Substitutions in an antibody Fv modeled against a Methanococcus voltae OB-fold protein

The target is a tRNA/helicase-type nucleic acid binding OB-fold protein from Methanococcus voltae, or possibly one domain of it: MYKLQKICELSDIDSTVALIGNVKLVDYKGKKLKLYDETGEIVVSKVDGHYEKDDTLMILGILKLTPRGNVIYSNKVAKISDEIGKNAQIIEKYVSNICKY

The starting binder is this antibody Fv: VH: EVQLVESGGGLVQPGRSLRLSCAASGFNIKVGDNHWVRQAPGKGLEWVSGIGPVLGQTDYADSVKGRFTISRDNAKNSLYLQMNSLRAEDTALYYCAKKGYGSGKRKGLYYYWGQGTLVTVSS VL: DIQMTQSPSSLSASVGDRVTITCRASQSIKTAVNWFQHKPGKAPKLLIYGASSLQSGVPSRFSGSGSGTDFTLTISSLQPEDFATYYCQQDYFTPRITFGQGTKLEIK

Predicted structure:
Amino acid sequence: MYKLQKICELSDIDSTVALIGNVKLVDYKGKKLKLYDETGEIVVSKVDGHYEKDDTLMILGILKLTPRGNVIYSNKVAKISDEIGKNAQIIEKYVSNICKY
Amino acid sequence: EVQLVESGGGLVQPGRSLRLSCAASGFNIKVGDNHWVRQAPGKGLEWVSGIGPVLGQTDYADSVKGRFTISRDNAKNSLYLQMNSLRAEDTALYYCAKKGYGSGKRKGLYYYWGQGTLVTVSS
Amino acid sequence: DIQMTQSPSSLSASVGDRVTITCRASQSIKTAVNWFQHKPGKAPKLLIYGASSLQSGVPSRFSGSGSGTDFTLTISSLQPEDFATYYCQQDYFTPRITFGQGTKLEIK
């Protein structure tokens, strides 16, 4: 079960996590991006798809520790609107729909 | 309403130690990245040290690594810089800085700075 | 161990001039460059983040561009309040946030 967290709350290596944040940087070659929320920033790896700076994303994944720091290995990535990102009911619906498959 | 207030600067002799403090108000110090940045007389801004939100990972400029230690105290909402084995080239105005991000309509990068505290290392 | 090299180190210009300041990173940092304005006795002020994003409340005469290793800050028409020292800063390798050496912009 994914728990929606802020970046500063991430602590449990190998746990499942859910994040909402905005794109800071994109690295298409490495299938990575850097995501930010009001509490920090984190690298998200194993990203398929094309995103742009400041897109609002929901990320479902697993928290990993690497030599360069903490990383999210994504299971699912969804682009959402800024308005949707503020609404907890809509966020829960998105998480449920993603996890159906 | 966000404020960062540095203290603990002063005149010290080479080889001595000094501890800088940065009291935060209007936000929680454990949120986001916190930094010490210095400016020596007639020089530019130089990043000294930072501490991040996830696991509180720290990093240091090569010029201070092994001599300076950054820390924070969440209960006191404060950031610290322990400066050991001080040298004349450590003479500078030391700023406390916070890097943060907004969300939604206010998404993007934000920086908050203190006024600085002066450290003079001289015989 | 990333180095940020600004050019020029100082610049004289008149009100109304167009000014360009450049910054080169020693390795690719994508668009992770911020630009600050710093005046004596004041805290640094963020102008541009992410190479090209204008910070809220910053006049539109400021703009930024670049990706990879080469970045520019442009002031399209200088105003009296723009005379200051300008810094580029990388934040690709956080918490390490390296500054350039600065560019002092003076009144001609």

HC and LC mark the binder's heavy and light chains, and numbering is sequential along each chain. All structures and binding verdicts here are predictions from a modeled interface, with nothing measured.

The site is mostly strands and loops. The target's strands present K24, L25, D27, K34, Y36, E41 and N70, its loops add L10, S11, I13, T39, K53 and C99, and I7 and C8 are helical. At the start, the HC lies against target Y36, T39, E41 and N70, the LC meets target L25, K34 and K53, and both reach target K24.

The first mutant is LC T31E, in CDR-L1, and the predicted verdict is an improved binder. Threonine only grazes target K24 and L25, and glutamate only grazes L25. Elsewhere, HC V54 gains a backbone hydrogen bond to target N70 and HC L55 settles against target S11 and I13, while CDR-H3 gives up contacts with target D54 and Y36. The glutamate's own contacts don't explain the gain, but this mutant becomes the running best.

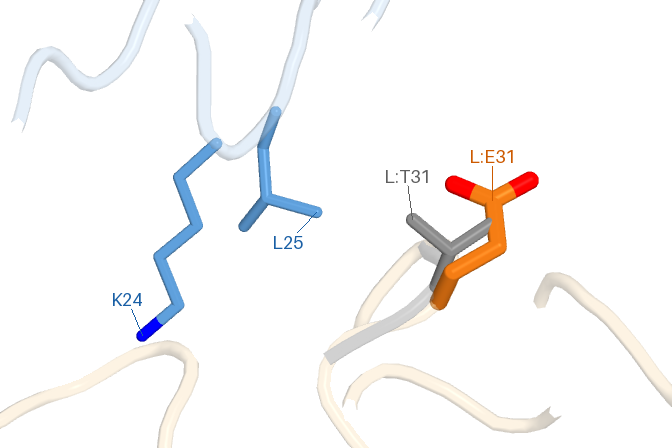
LC T31E beside target K24 and L25, with the old side chain in gray, the new one in orange and target residues in blue. Throughout, dashed lines are the polar contacts of just the one model drawn; the text goes by what most predictions agree on, which may be fewer bonds.

With LC D91R, the result is a far looser predicted binder than the running best. The CDR-L3 aspartate makes a salt bridge and a backbone hydrogen bond with target K24. With arginine, the model cannot place the binder reliably. A likely reason is that a long, positive side chain now faces a lysine, turning attraction into repulsion. The aspartate stays.

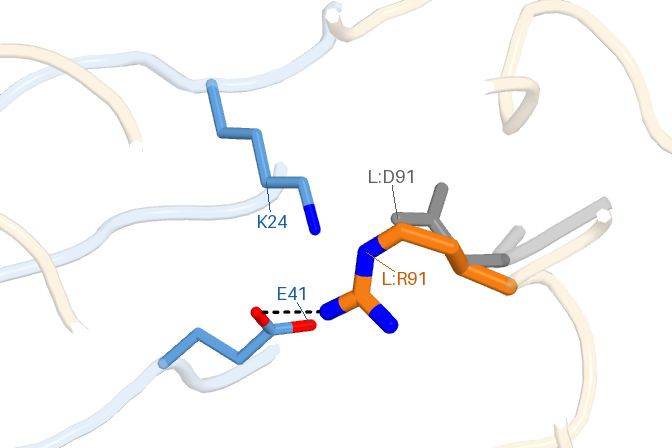
LC D91R with target K24 and E41.

For LC A32L, predicted binding goes up. This CDR-L1 alanine hardly reaches target L25, whereas leucine rests against K24, L25 and K34. Lysines have long hydrocarbon stems, so these target residues plausibly form a greasy patch that the larger side chain covers better. Nearby, LC K30 moves from target D27 to L25, while HC Y101 gains packing with target K24 and HC K30 with target C99. The running best is now LC T31E/A32L.

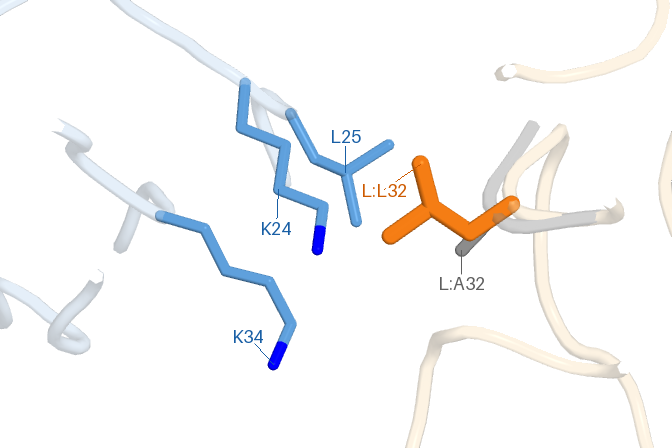
LC A32L with target K24, L25 and K34.

Carrying LC D91Y, the binder is predicted to bind far worse than the running best. The aspartate sits near target E41, a like charge, as well as pairing with target K24, so a neutral residue might look attractive. However, the mutant yields no trustworthy pose. Since neutral and positive replacements both fare badly, the lost salt bridge is a reasonable suspect, though both are also bulky and may simply not fit.

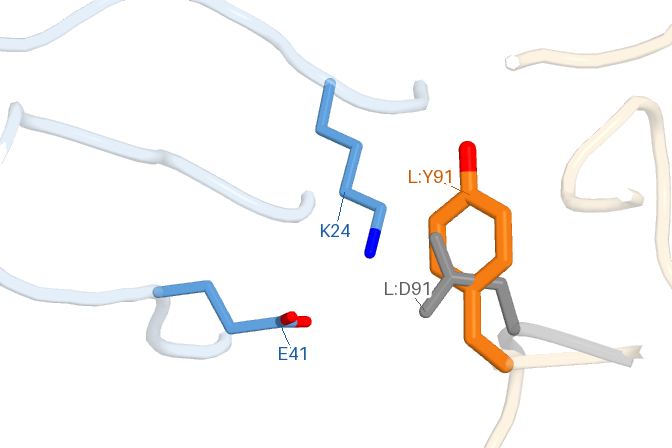
LC D91Y laid onto the earlier design's pose, with target K24 and E41.

For HC Y101Q, in CDR-H3, the computed verdict is an impaired binder. Tyrosine hydrogen bonds to target K24 and E41 and lies against K24, Y36, G40 and E41. Glutamine keeps only the K24 bond and the Y36 contact, and other losses include LC L32 leaving target K34. A flexible amide apparently replaces part of the hydroxyl's role but little of the ring's surface. The substitution is dropped.

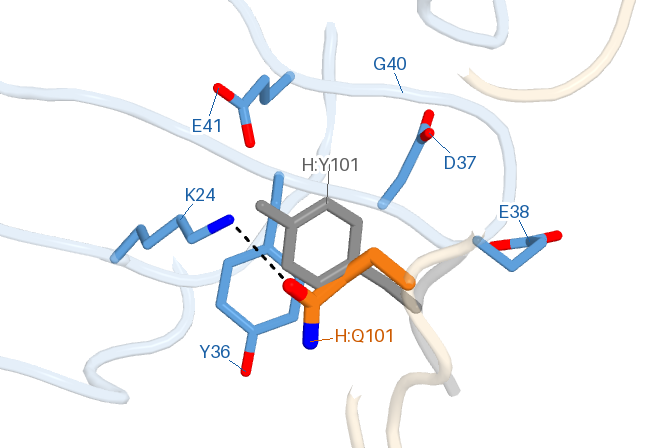
HC Y101Q among target residues including K24, Y36, G40 and E41.

HC L55E gives a far looser predicted binder than the running best. This CDR-H2 leucine covers target S11 and I13, while glutamate finds no lasting contact. Its neighbor HC V54 also loses the backbone hydrogen bond to target N70. A carboxylate is costly to strip of water, which probably makes it a poor match for this partly hydrophobic loop.

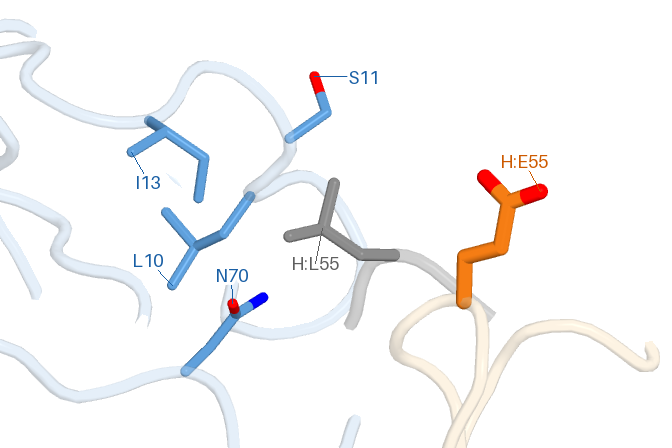
HC L55E with target L10, S11, I13 and N70.

With LC Y92W, modeled binding goes down. Both rings, in CDR-L3, touch target L25, and the backbone hydrogen bond to target K34 survives. Tryptophan loses the packing against K34, however, and a new contact between HC N28 and target K100 evidently doesn't compensate. Ring shape seems to matter more than size here, and tyrosine is kept.

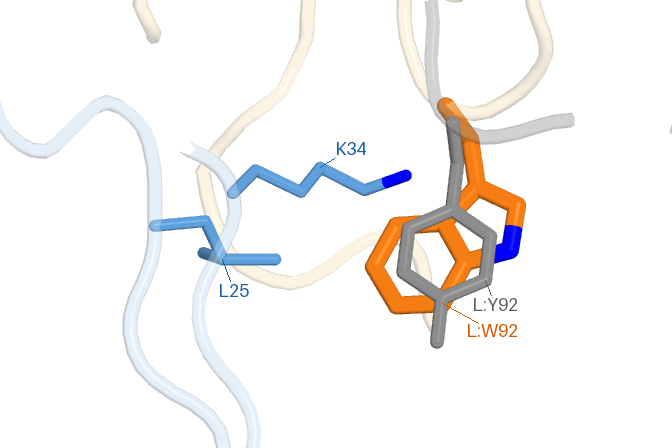
LC Y92W with target L25 and K34.

Carrying HC P53L, the Fv is expected to bind far worse than the running best. Proline and leucine both touch target C8, but their CDR-H2 neighbors change. HC V54 loses target I7 and its backbone bond to N70, and HC L55 loses target S11. Proline restricts the backbone, so it may hold this loop in the shape its neighbors need. New hydrogen bonds from CDR-H3 and CDR-L2 don't rescue the mutant.

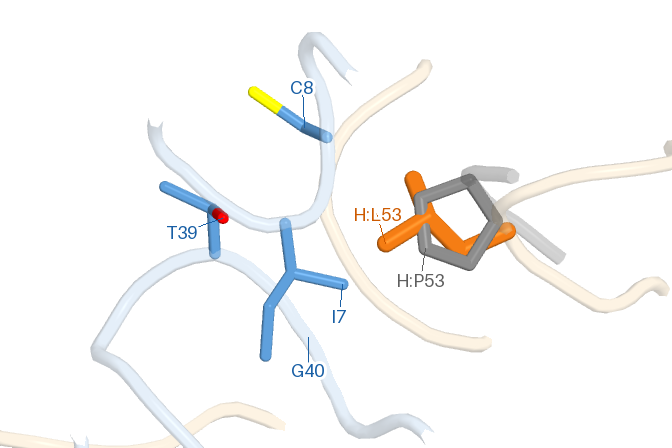
HC P53L with target I7, C8, T39 and G40.

The predicted verdict on HC Y101T is a badly impaired binder. Tyrosine spans target K24, Y36, G40 and E41, but with threonine there is no dependable model of the complex. Threonine has a hydroxyl too, yet is probably too short to deliver it to K24 and E41. Taken with the milder loss for glutamine, this suggests that reach and ring surface both count.

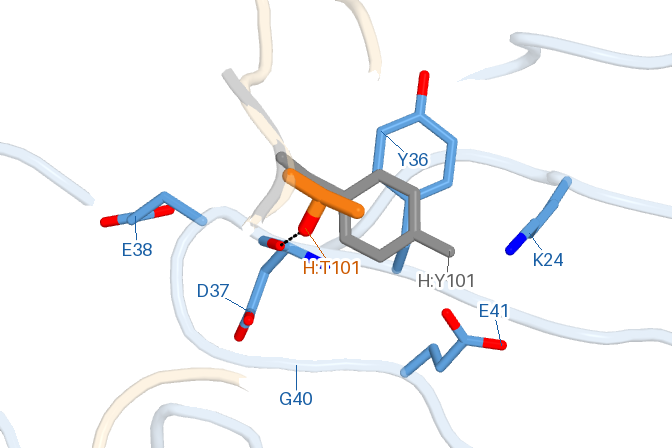
HC Y101T among target residues including K24, Y36, G40 and E41.

HC G32S makes a far looser binder than the running best in the prediction. This CDR-H1 glycine forms a backbone-to-backbone hydrogen bond with target T39. Serine holds no stable contact and the binder shifts, with HC V31 leaving target T39 and HC P53 leaving target C8, despite new contacts elsewhere. Such a close backbone approach may leave no room for even a small side chain. The running best remains LC T31E/A32L.

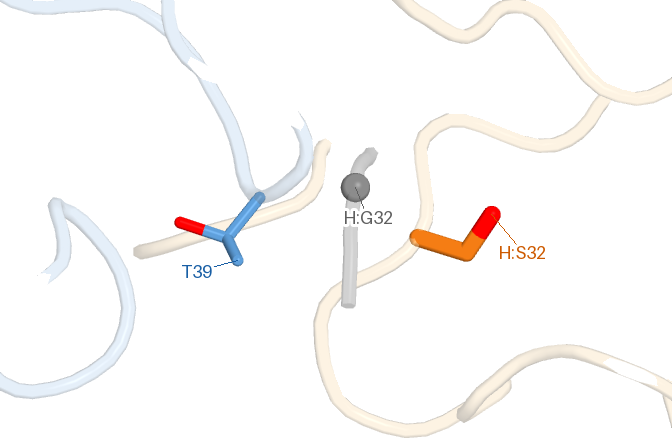
HC G32S with target T39.

For LC K30F, computed binding goes up. The CDR-L1 lysine leans on target L25, and phenylalanine keeps that contact while extending to target D27, with no changes elsewhere. A flat ring probably covers this stretch of strand better than a flexible, charged chain. The substitution is carried forward, giving LC K30F/T31E/A32L.

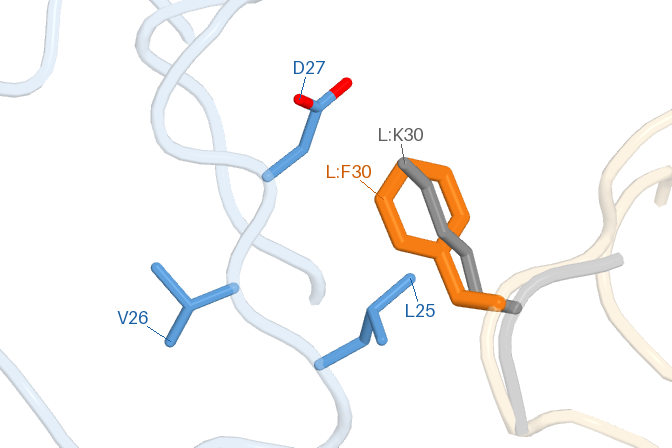
LC K30F with target L25, V26 and D27.

Carrying HC V54I, the binder is predicted to bind much like the running best. Valine nestles against target I7, L10 and N70 and makes a backbone hydrogen bond to N70. Isoleucine also reaches target I42 but loses that bond. The gain and loss may cancel, and valine stays.

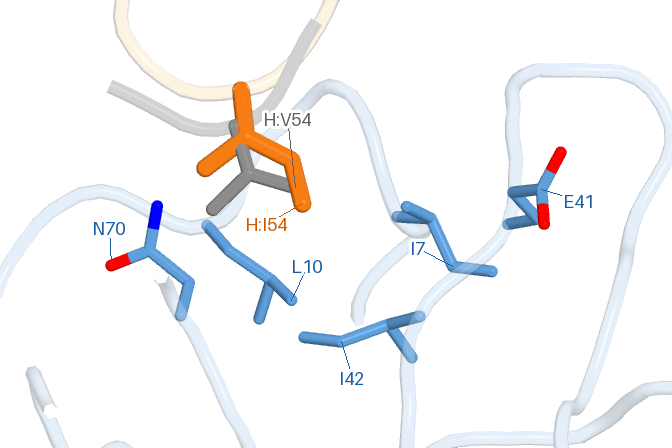
HC V54I with target I7, L10, E41, I42 and N70.

On HC V31I, the modeled verdict is a roughly equivalent binder. Either residue, in CDR-H1, sits against target T39 and C99, so the extra carbon seems to find nothing new. Hydrogen bonds appear from HC N74 to the target's own Y101 and from HC K107 to target D54, without clear benefit. The substitution is not kept.

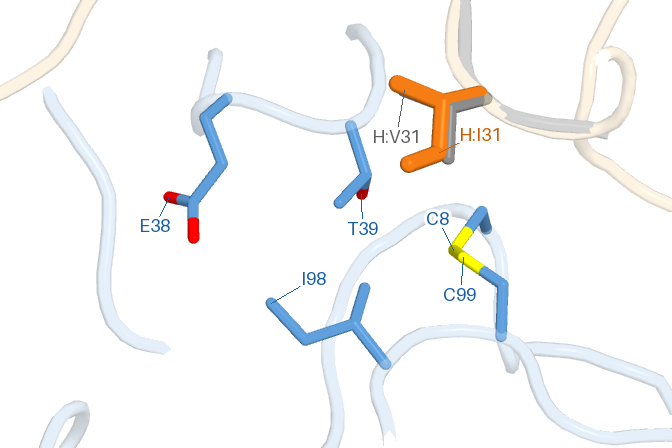
HC V31I among target residues including C8, T39 and C99.

LC S53Q is predicted to be about as tight a binder as the running best. Both serine and glutamine, in CDR-L2, merely brush target K53. LC E31 gains a salt bridge to that lysine, but pairs at the rim of an interface compete with water, which may be why it adds little. Serine stays.

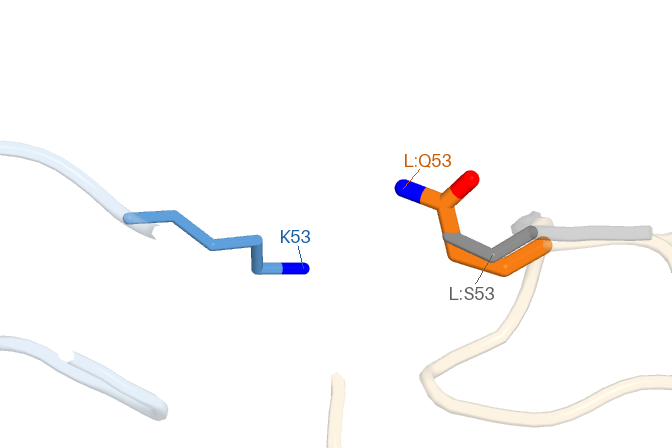
LC S53Q with target K53.

With LC E31F, predicted binding stays about level. Glutamate skims target K24 and L25, whereas phenylalanine packs against L25 and K53, and HC K30 gains a hydrogen bond to the backbone of target C8. The added contacts bring no clear advantage, so glutamate is retained. Since such different residues do equally well, the earlier gain over threonine probably doesn't depend on negative charge.

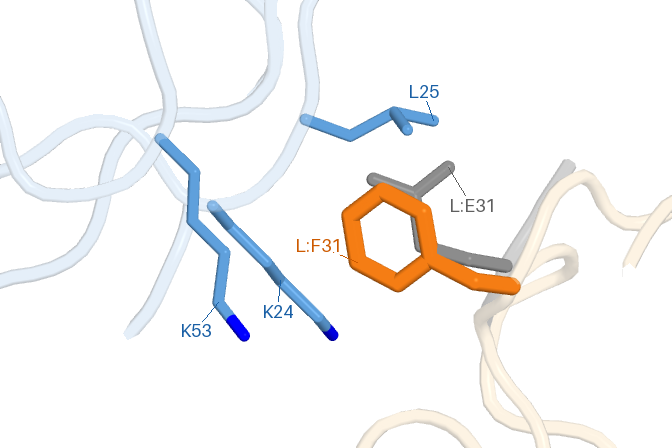
LC E31F with target K24, L25 and K53.

The overall best is LC K30F/T31E/A32L with the HC unchanged. It is predicted to bind far better than the start, though confidence in its modeled interface is only moderate. Its sequence is: VH: EVQLVESGGGLVQPGRSLRLSCAASGFNIKVGDNHWVRQAPGKGLEWVSGIGPVLGQTDYADSVKGRFTISRDNAKNSLYLQMNSLRAEDTALYYCAKKGYGSGKRKGLYYYWGQGTLVTVSS VL: DIQMTQSPSSLSASVGDRVTITCRASQSIFELVNWFQHKPGKAPKLLIYGASSLQSGVPSRFSGSGSGTDFTLTISSLQPEDFATYYCQQDYFTPRITFGQGTKLEIK

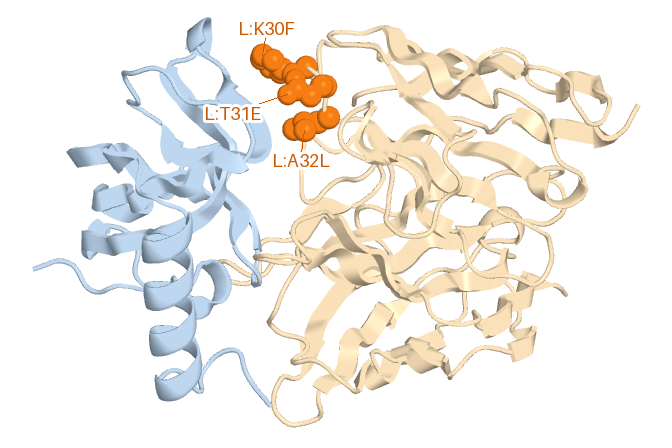
The whole final complex, with the target in pale blue, the binder in pale orange and the LC K30F/T31E/A32L side chains as orange spheres.

Against this target, the predictions favor hydrophobic cover around target L25, from phenylalanine at LC 30, leucine at LC 32 and tyrosine rather than tryptophan at LC 92. They favor specific polar partners for target K24, namely aspartate at LC 91 and tyrosine at HC 101, which also reaches target E41 and Y36. The rest of the HC contact does best with glycine at HC 32 against target T39, proline at HC 53, and aliphatic residues at HC 54 and 55 over target I7, L10 and I13.

There is some latitude: valine or isoleucine at HC 31 and 54, glutamate or phenylalanine at LC 31, and serine or glutamine at LC 53. The predictions argue against a bulky or positive residue at LC 91, a smaller polar one at HC 101, an acid at HC 55, and giving up HC G32 or HC P53.